# Tuning an antibody interface on the mono-oxygenase YdhR

The target is the mono-oxygenase YdhR from *Palleronia*, possibly just one domain of it. Its binding site spans a helical face, neighbouring β-strands and nearby loops.

Target sequence: MHALIRFDTTDADAFLDAYASASERRDQAGLTQLQLWREQGTSAVWGLYDVADREKVAEWLSSETGLRNTLSGTEAHYLGTV

Starting antibody Fv: VH: QVQLQESGPGLVKPSETLSLTCTVSGGVSISNFPSVGWIRQPPGKGLEWIGSIYYGRSTEYNPSLKSRVTISVDTSKNQFSLKMNSMTAADTAVYYCARLWRMKIVDPNQKTESELDYWGQGTLVTVSS VL: QSALTQPPSVSGAPGQRVAISCTGSSANIGRGNWVHWYQQLPRTAPKLLIYGNKNRPSGVPDRFSGSQSGTSASLVITGLQPEDEADYFCQSWDQSLEAIVFGTGTKVTVL

Here is the predicted structure of the unmutated complex.
């Protein structure tokens, strides 16, 4: 299944540095990154992922302390292909 | 390094409007600090969430207070504001602003994480004639 | 009624273990919404102690731990120290109220 995640950040460059450093923990949470975008006109970053286990993704989003310092929040949507 | 400071009158008359500000400092502009919650604590009592402003001006309010509360932001002054109408003695409390961190998972059952990870020192507001 | 209930007080001697319960409902903790804990030292603002049920912010000692099960959560302090004497509040999101809700608060006394 897929997840579309909005990362609400105050500094997209700081977020992206922290995000790159978290790649192994992200892989362990079962996320395979398909796309990563900056939103036009804001600092927000969007990721599209193939997801193995939505409960591991939720735990990763809650517990990833390196990312937390660069974020004000996140919103995740789980999606199916039509 | 990020600092939040509440300011406003310490004394408010019954039926009047409380107006407080929360100033963000420590080398961070308010555009890099987009989410603030307001919380109050009556002396010797527990914590009550008043409301929050998110992501460039979306707001949420405690349902019990919503009819008399307005939260806003002024980016030119690095300030968040709280206005509360029709004050009574029951509104006497220390008022805090705090940075809000939020995670939302939109799943068949929405799950939400909302925590206040950075608090101001608070300001006592007394409602007395 | 308060959405989250805590015991009014707990106590222990230095070095002991204390636990603080936080009891909610299916509208908050029981639906899987996360629990956060705040420490409030006398005459100071609250400070985030535990977030996301079990995570410690930088600077919080590992003698503080959190857990969640069913409609309840728990904060455990091991190796209790005099500086741990404070009020402790749990907090979650209540979906039916669409509100942040705090626990009733627990005073920890170090004997």
């Amino acid at each position: 299944m897929h997840a579309l995640i909005r990362f609400d950040t105050t500094d997209a460059d700081a977020f992206l540095d922290a995000y790159a450093s978290a790649s192994e923990r992200r892989d362990q949470a079962g996320l395979t990154q398909l796309q990563l975008w900056r939103e036009q006109g804001t600092s927000a970053v969007w990721g599209l992922y193939d997801v193995a286990d939505r409960e591991k993704v939720a735990e990763w989003l809650s517990s990833e302390t390196g990312l937390r310092n660069t974020l004000s929040g996140t919103e995740a949507h789980y999606l199916g292909t039509v | 390094q990020v600092q939040l400071q509440e300011s406003g009158p310490g004394l408010v008359k019954p039926s009047e409007t409380l107006s407080l500000t929360c100033t963000v400092s420590g080398g961070v502009s308010i555009s890099n600090f987009p989410s603030v919650g307001w919380i109050r604590q009556p002396p010797g009592k527990g914590l009550e969430w008043i409301g929050s402003i998110y992501y460039g001006r979306s707001t949420e309010y405690n349902p019990s207070l919503k009819s008399r509360v307005t939260i806003s932001v002024d980016t030119s002054k690095n300030q968040f504001s709280l206005k509360m109408n029709s004050m009574t003695a029951a509104d006497t409390a220390v008022y805090y602003c705090a940075r809000l961190w939020r995670m939302k998972i939109v799943d068949p059952n929405q799950k939400t994480e909302s925590e206040l990870d950075y608090w101001g020192q608070g300001t006592l507001v007394t409602v007395s004639s | 009624q308060s959405a989250l209930t805590q015991p009014p007080s707990v106590s222990g001697a230095p070095g002991q273990r204390v636990a603080i319960s936080c009891t909610g409902s299916s509208a908050n903790i029981g639906r899987g919404n996360w629990v956060h804990w705040y420490q409030q030292l006398p005459r100071t603002a609250p400070k985030l102690l535990i977030y996301g049920n079990k995570n410690r912010p930088s600077g919080v000692p590992d003698r503080f731990s959190g857990s969640q099960s069913g409609t309840s959560a728990s904060l455990v302090i091991t190796g209790l120290q005099p500086e741990d004497e404070a009020d402790y509040f749990c907090q979650s999101w209540d979906q039916s109220l669409e509100a942040i809700v705090f626990g009733t608060g627990t005073k920890v006394t170090v004997l």

Numbering is sequential along each chain. H: and L: mark the antibody's heavy and light chains, and residues without a prefix belong to the target. All structures and binding effects here are computed, not measured.

At the start, CDR-H3 pairs backbone to backbone with the target strand at Ser72, Thr74 and Ala76, while its side chains reach the helical face from Arg54 to Arg68. CDR-H1 and CDR-H2 sit by Asp8 and Thr10, and the light chain meets the helical face. Each trial is compared with the working design, the best one so far.

## CDR-H1, CDR-H2 and the flanks of CDR-H3

Trial 1, H:p.Pro34Ser, is predicted to be neutral. The CDR-H1 proline rests against Thr10, whereas serine only grazes Asp8 and Ser72. H:Glu113 also loses its hydrogen bond to Ser62. The proline contact appears dispensable, but with no gain the working design stays as it is.

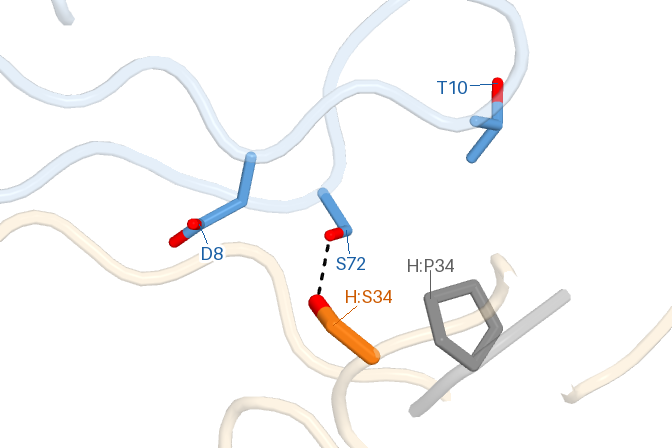
H:p.Pro34Ser near Asp8, Thr10 and Ser72, with the old side chain in gray, the new one in orange and target residues in blue. Here and below, any dashes link polar atoms that lie close in one sampled model; a bond that most other predictions lack is treated as absent in the text.

In trial 2, H:p.Pro34Gly + H:p.Arg102Gln leaves predicted affinity about the same and is not kept. Glycine gives up the Thr10 contact. In CDR-H3, glutamine retains arginine's backbone hydrogen bond with Thr74 but not the one with Ser72. Some packing on Ala58, Gly73 and Tyr78 also disappears, and the contacts do not explain why this costs so little.

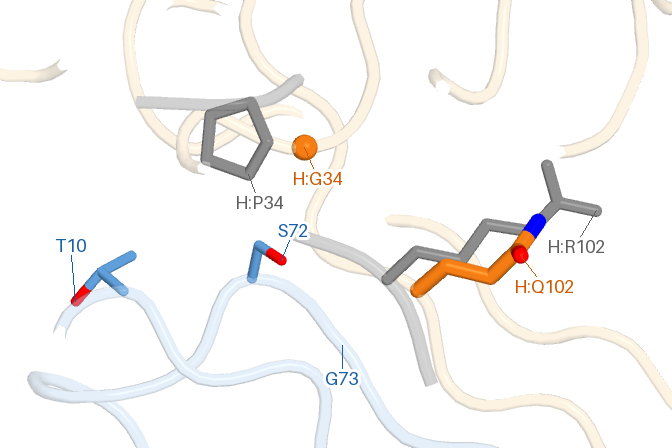
H:p.Pro34Gly + H:p.Arg102Gln with Thr10, Ser72 and Gly73.

Trial 3 combines H:p.Tyr55Arg + H:p.Glu115Phe and underperforms in silico. The CDR-H2 tyrosine lies against Asp8 and hydrogen-bonds to it, and the CDR-H3 glutamate forms a salt bridge with Arg68. The variant cannot be placed reliably on the target and is dropped. Losing either the ring or the charge pair could be responsible.

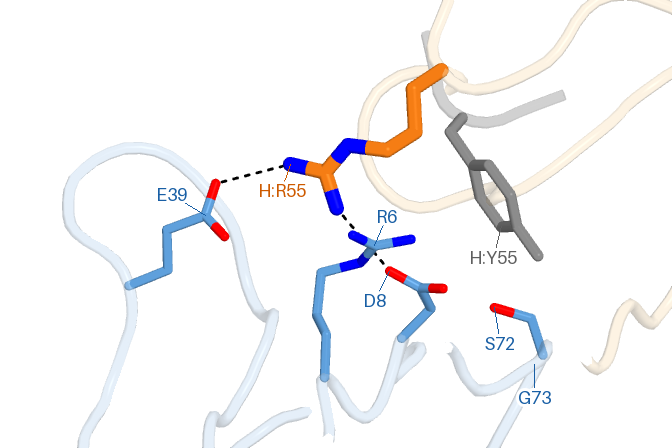
H:p.Tyr55Arg among Arg6, Asp8, Ser72 and Gly73.

## The middle of CDR-H3

With H:p.Trp101Ser in trial 4, predicted affinity is far lower. Tryptophan spreads across Arg68, Ser72 and Gly73, bridging helix and strand. The serine variant has no trustworthy binding geometry, probably because so small a side chain cannot replace the broad indole surface. Tryptophan stays.

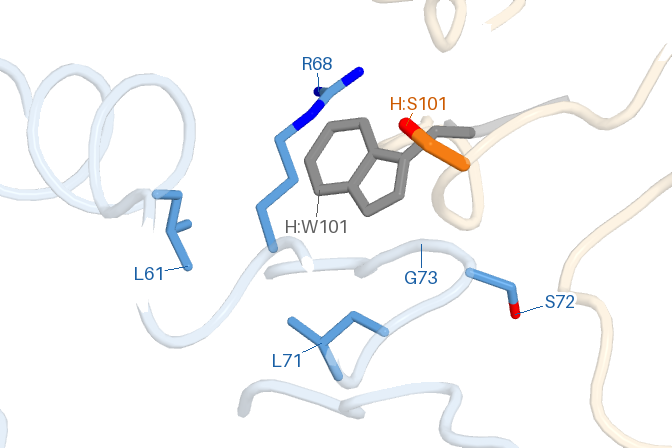
H:p.Trp101Ser, laid onto the earlier design's pose, near Arg68, Ser72 and Gly73.

Trial 5, H:p.Met103Leu, outperforms the working design in silico. Methionine contacts Leu61 and Ser62 on the helix. Leucine keeps both and adds Thr74 on the strand, so its branched, less flexible side chain may fill the space between them more snugly. The mutation is carried forward.

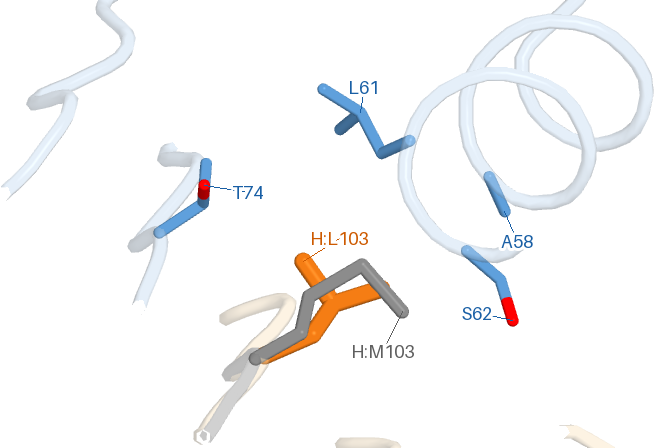
H:p.Met103Leu among Ala58, Leu61, Ser62 and Thr74.

In trial 6, H:p.Ile105Tyr is predicted to be strongly deleterious and is rejected. Isoleucine nestles against Ala58 and Tyr78, but with tyrosine no dependable complex emerges. A long aromatic side chain is probably too large for this spot between helix and strand.

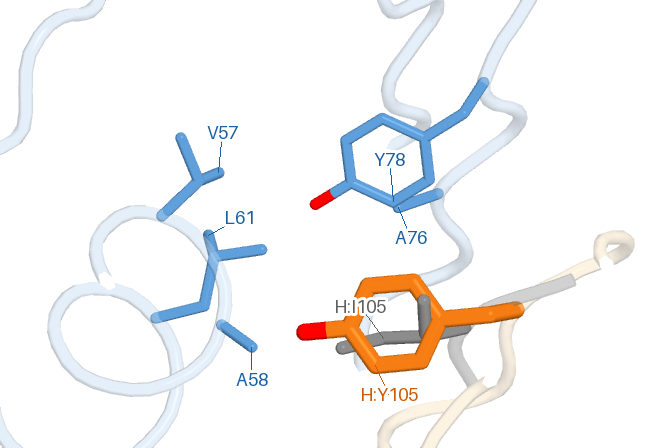
H:p.Ile105Tyr near Ala58, Leu61, Ala76 and Tyr78.

Predicted affinity is also far lower in trial 7, with H:p.Asp107Pro. In the working design, aspartate only brushes Arg54 and Tyr78, so lost contacts hardly explain why the variant's placement becomes uncertain. Proline restricts the backbone and lacks an amide hydrogen, which may distort the loop just beyond its strand pairing. Aspartate is retained.

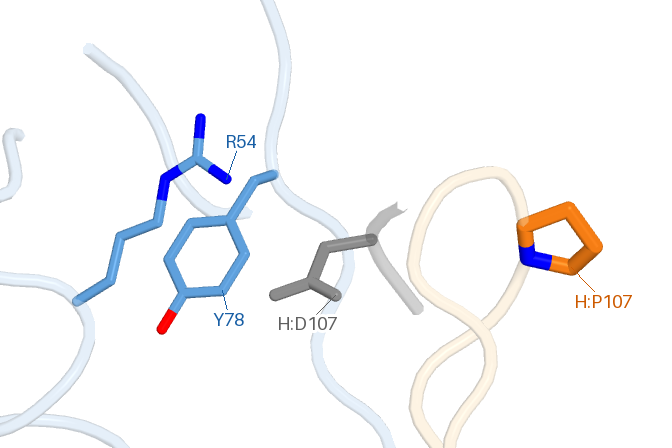
H:p.Asp107Pro, laid onto the earlier design's pose, beside Arg54 and Tyr78.

## Around Asp8, Thr10 and the Ser72 strand

Trial 8, H:p.Phe33Tyr, makes no real difference in silico and is set aside. This CDR-H1 phenylalanine only skims Asp8, Thr9 and Ser72, and tyrosine finds no lasting partner on the target despite its hydroxyl. Elsewhere, H:Val28 gains contact with Asp11 while H:Trp101 loses Gly73.

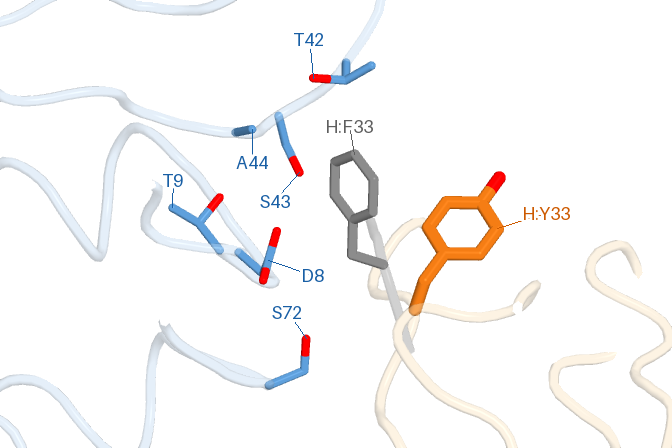
H:p.Phe33Tyr near Asp8, Thr9, Ser43 and Ser72.

The pair in trial 9, H:p.Arg102Ala + H:p.Ile105Phe, underperforms by a wide margin in silico and is discarded. Before the change, H:Arg102 pairs with the Ser72 and Thr74 backbone, and H:Ile105 sits on Ala58 and Tyr78. Afterwards, no reliable pose is found. Crowding by another aromatic at H:105 would fit trial 6, but the alanine may contribute too.

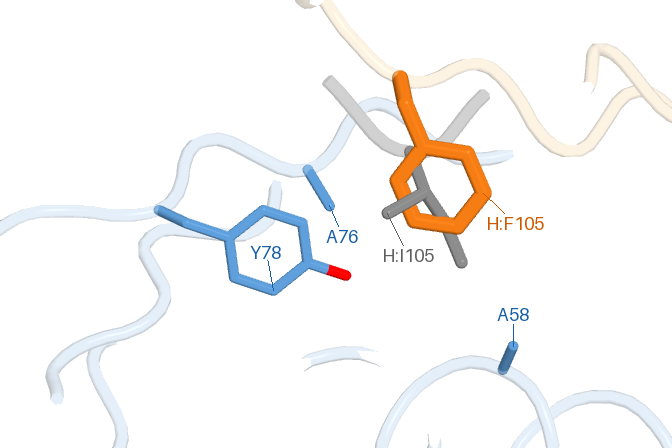
H:p.Ile105Phe beside Ala58, Ala76 and Tyr78.

H:p.Asn32Gly, in trial 10, is predicted to be neutral. Asparagine leans on Thr10, while glycine makes only faint contact with Thr9, Thr10 and Ser43. A new contact between H:Ser29 and Asp11 may compensate. The working design is unchanged.

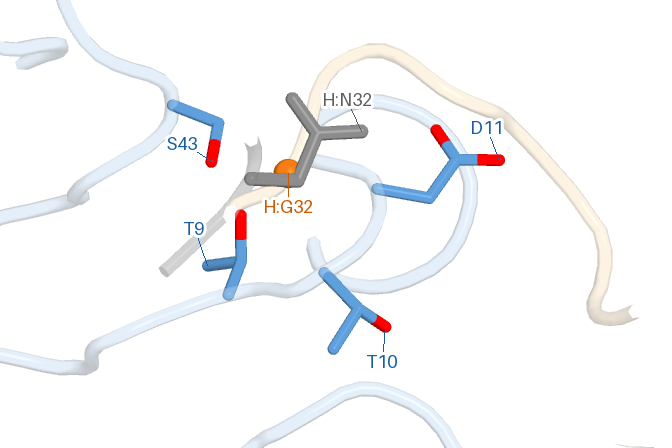
H:p.Asn32Gly near Thr9, Thr10, Asp11 and Ser43.

Trial 11 tests H:p.Arg102Tyr, and predicted affinity is far higher. Arginine's contribution is its backbone hydrogen bonds with Ser72 and Thr74. Tyrosine preserves these, packs against Asp8, Ser72 and Gly73, and hydrogen-bonds to Asp8. Glycine has no side chain, so Gly73 plausibly offers a flat bed for a ring with a polar tip.

The surroundings adjust as well. H:Ser35 gains hydrogen bonds to Ser72, and H:Tyr55 gains one to the Thr9 backbone. H:Trp101 gives up Ser72 and Gly73, and H:Glu113 loses a salt bridge with Arg68. Tyrosine joins the working design.

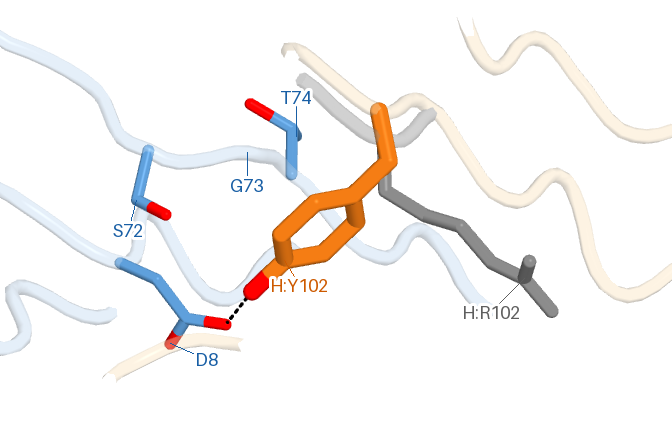
H:p.Arg102Tyr with Asp8, Ser72, Gly73 and Thr74.

## The Thr10 and Ser43 loops and the helical face

In trial 12, H:p.Asn32Gly + H:p.Lys111Arg is predicted to be beneficial, and both mutations are kept. Glycine trades asparagine's packing on Thr10 for a backbone hydrogen bond with it, while H:Ser29 reaches Asp11 and the H:Ser31 backbone bonds to Ser43. In CDR-H3, lysine has no stable target contact, but arginine forms a salt bridge with Glu55.

That charge pair is a tempting explanation, since glycine alone was neutral in trial 10. However, that was before H:Tyr102 arrived, and arginine is never tested alone, so the credit remains shared.

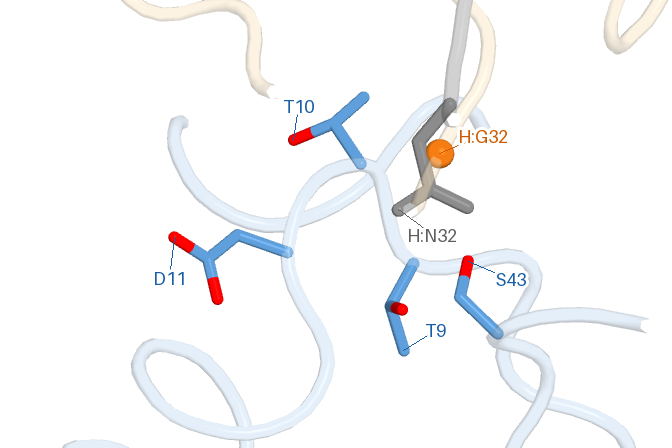
H:p.Asn32Gly beside Thr9, Thr10, Asp11 and Ser43.

Trial 13, H:p.Gly32Asp, leaves predicted affinity essentially level. In place of glycine's backbone bond with Thr10, aspartate lies against that residue and hydrogen-bonds to the Asp11 backbone. H:Ser31 loses its bond to Ser43, and H:Val106 swaps packing on Glu75 for a backbone bond with Tyr78. These exchanges seem to cancel, and glycine stays.

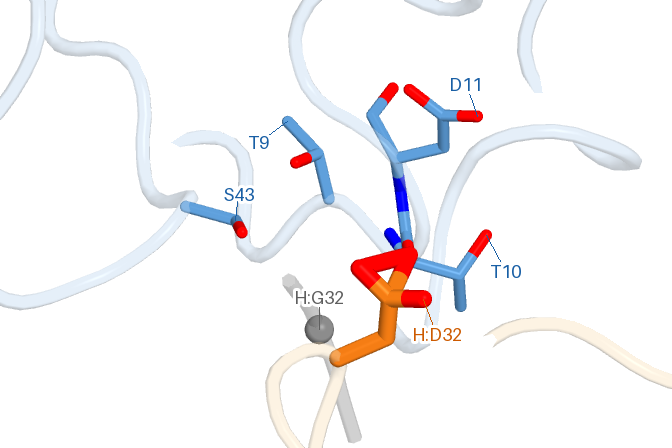
H:p.Gly32Asp near Thr9, Thr10, Asp11 and Ser43.

For trial 14, H:p.Ser31Pro is predicted to be neutral and is not adopted. Serine's backbone hydrogen bond to Ser43 gives way to a glancing contact from proline. As in trial 13, that bond appears to be expendable.

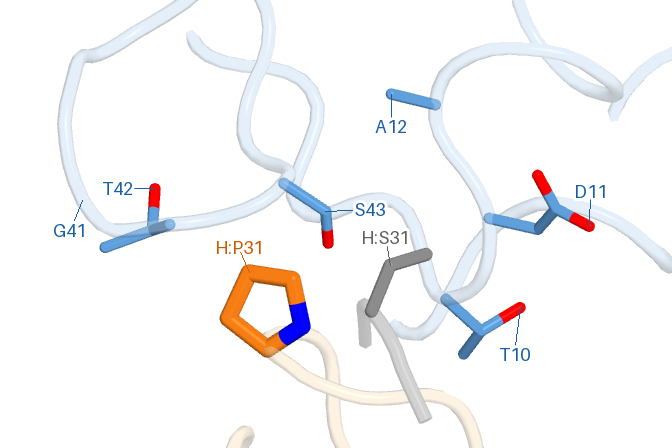
H:p.Ser31Pro near Thr10, Asp11, Thr42 and Ser43.

Trial 15, H:p.Ser31Thr + H:p.Tyr102Leu, is predicted to be strongly deleterious. Threonine loses the Ser43 bond and only grazes Thr10 and Ser43. Leucine keeps the backbone pairing with Ser72 and Thr74 but none of tyrosine's other contacts. The bonds from H:Ser35 to Ser72 and from H:Tyr55 to Ala44 also vanish. Given trials 11 and 14, the missing ring is the likelier cause, though this pair cannot prove it. Neither mutation is kept.

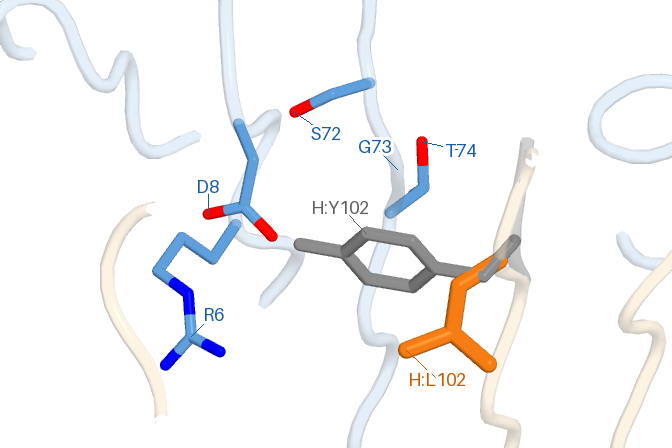
H:p.Tyr102Leu among Asp8, Ser72, Gly73 and Thr74.

In trial 16, H:p.Glu113Phe underperforms in silico and is rejected. The CDR-H3 glutamate contacts Ser62 and hydrogen-bonds to it, while phenylalanine makes no sustained target contact. H:Ser31 also loses Ser43, and H:Asp107 loses Tyr78. A polar side chain seems better suited here, although the Ser62 bond was lost without penalty in trial 1 and is probably not the whole explanation.

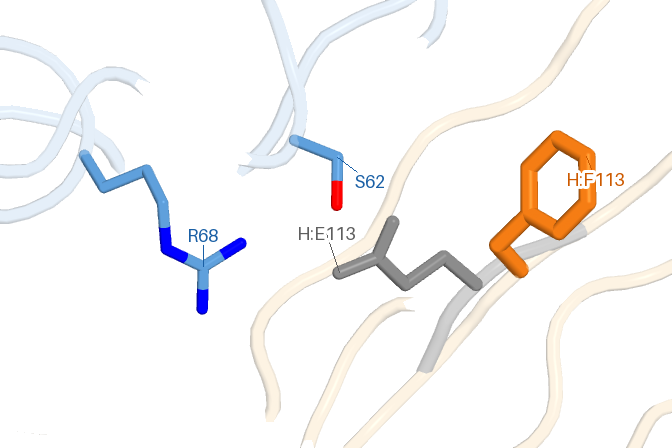
H:p.Glu113Phe beside Ser62 and Arg68.

## The complete interface

The best design comes from trial 12 and carries H:p.Asn32Gly + H:p.Arg102Tyr + H:p.Met103Leu + H:p.Lys111Arg. Its predicted affinity is far higher than that of the start, and its interface is modelled with confidence.

Final design: VH: QVQLQESGPGLVKPSETLSLTCTVSGGVSISGFPSVGWIRQPPGKGLEWIGSIYYGRSTEYNPSLKSRVTISVDTSKNQFSLKMNSMTAADTAVYYCARLWYLKIVDPNQRTESELDYWGQGTLVTVSS VL: QSALTQPPSVSGAPGQRVAISCTGSSANIGRGNWVHWYQQLPRTAPKLLIYGNKNRPSGVPDRFSGSQSGTSASLVITGLQPEDEADYFCQSWDQSLEAIVFGTGTKVTVL

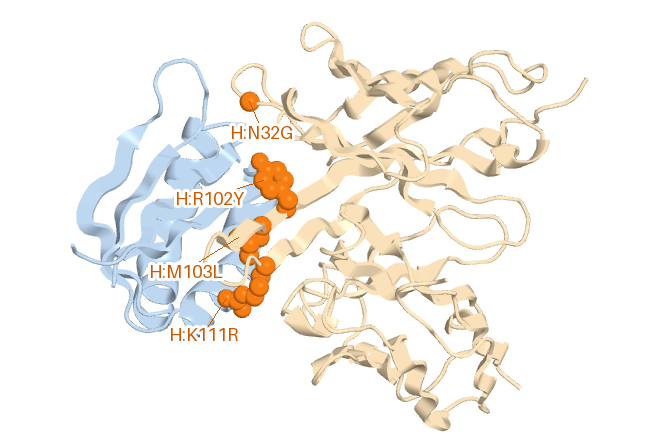
The whole final complex, with the target in pale blue, the binder in pale orange and the side chains that differ from the start as orange spheres.

The predictions favor a CDR-H3 that pairs with the Ser72, Thr74 and Ala76 backbone through H:Tyr102, H:Lys104 and H:Val106, with well-fitted side chains along that stretch. They favor tryptophan at H:101 against Arg68, and tyrosine at H:102, covering Gly73 and bonding to Asp8. Between helix and strand they prefer branched aliphatic residues: leucine at H:103 against Leu61, Ser62 and Thr74, and isoleucine at H:105 against Ala58 and Tyr78.

Around this core, the favored design offers polar partners. H:Glu113 meets Ser62, and H:Arg111, H:Glu115 and L:Lys54 complement Glu55, Arg68 and Glu59, while H:Tyr55 lies on Asp8. The individual worth of those salt bridges and of H:Tyr55 is not established. CDR-H1 positions H:31 to H:34 tolerate several substitutions with little predicted effect.

The predictions argue against a small residue at H:101, bulky aromatics at H:105, proline at H:107, phenylalanine at H:113 and giving up the tyrosine at H:102.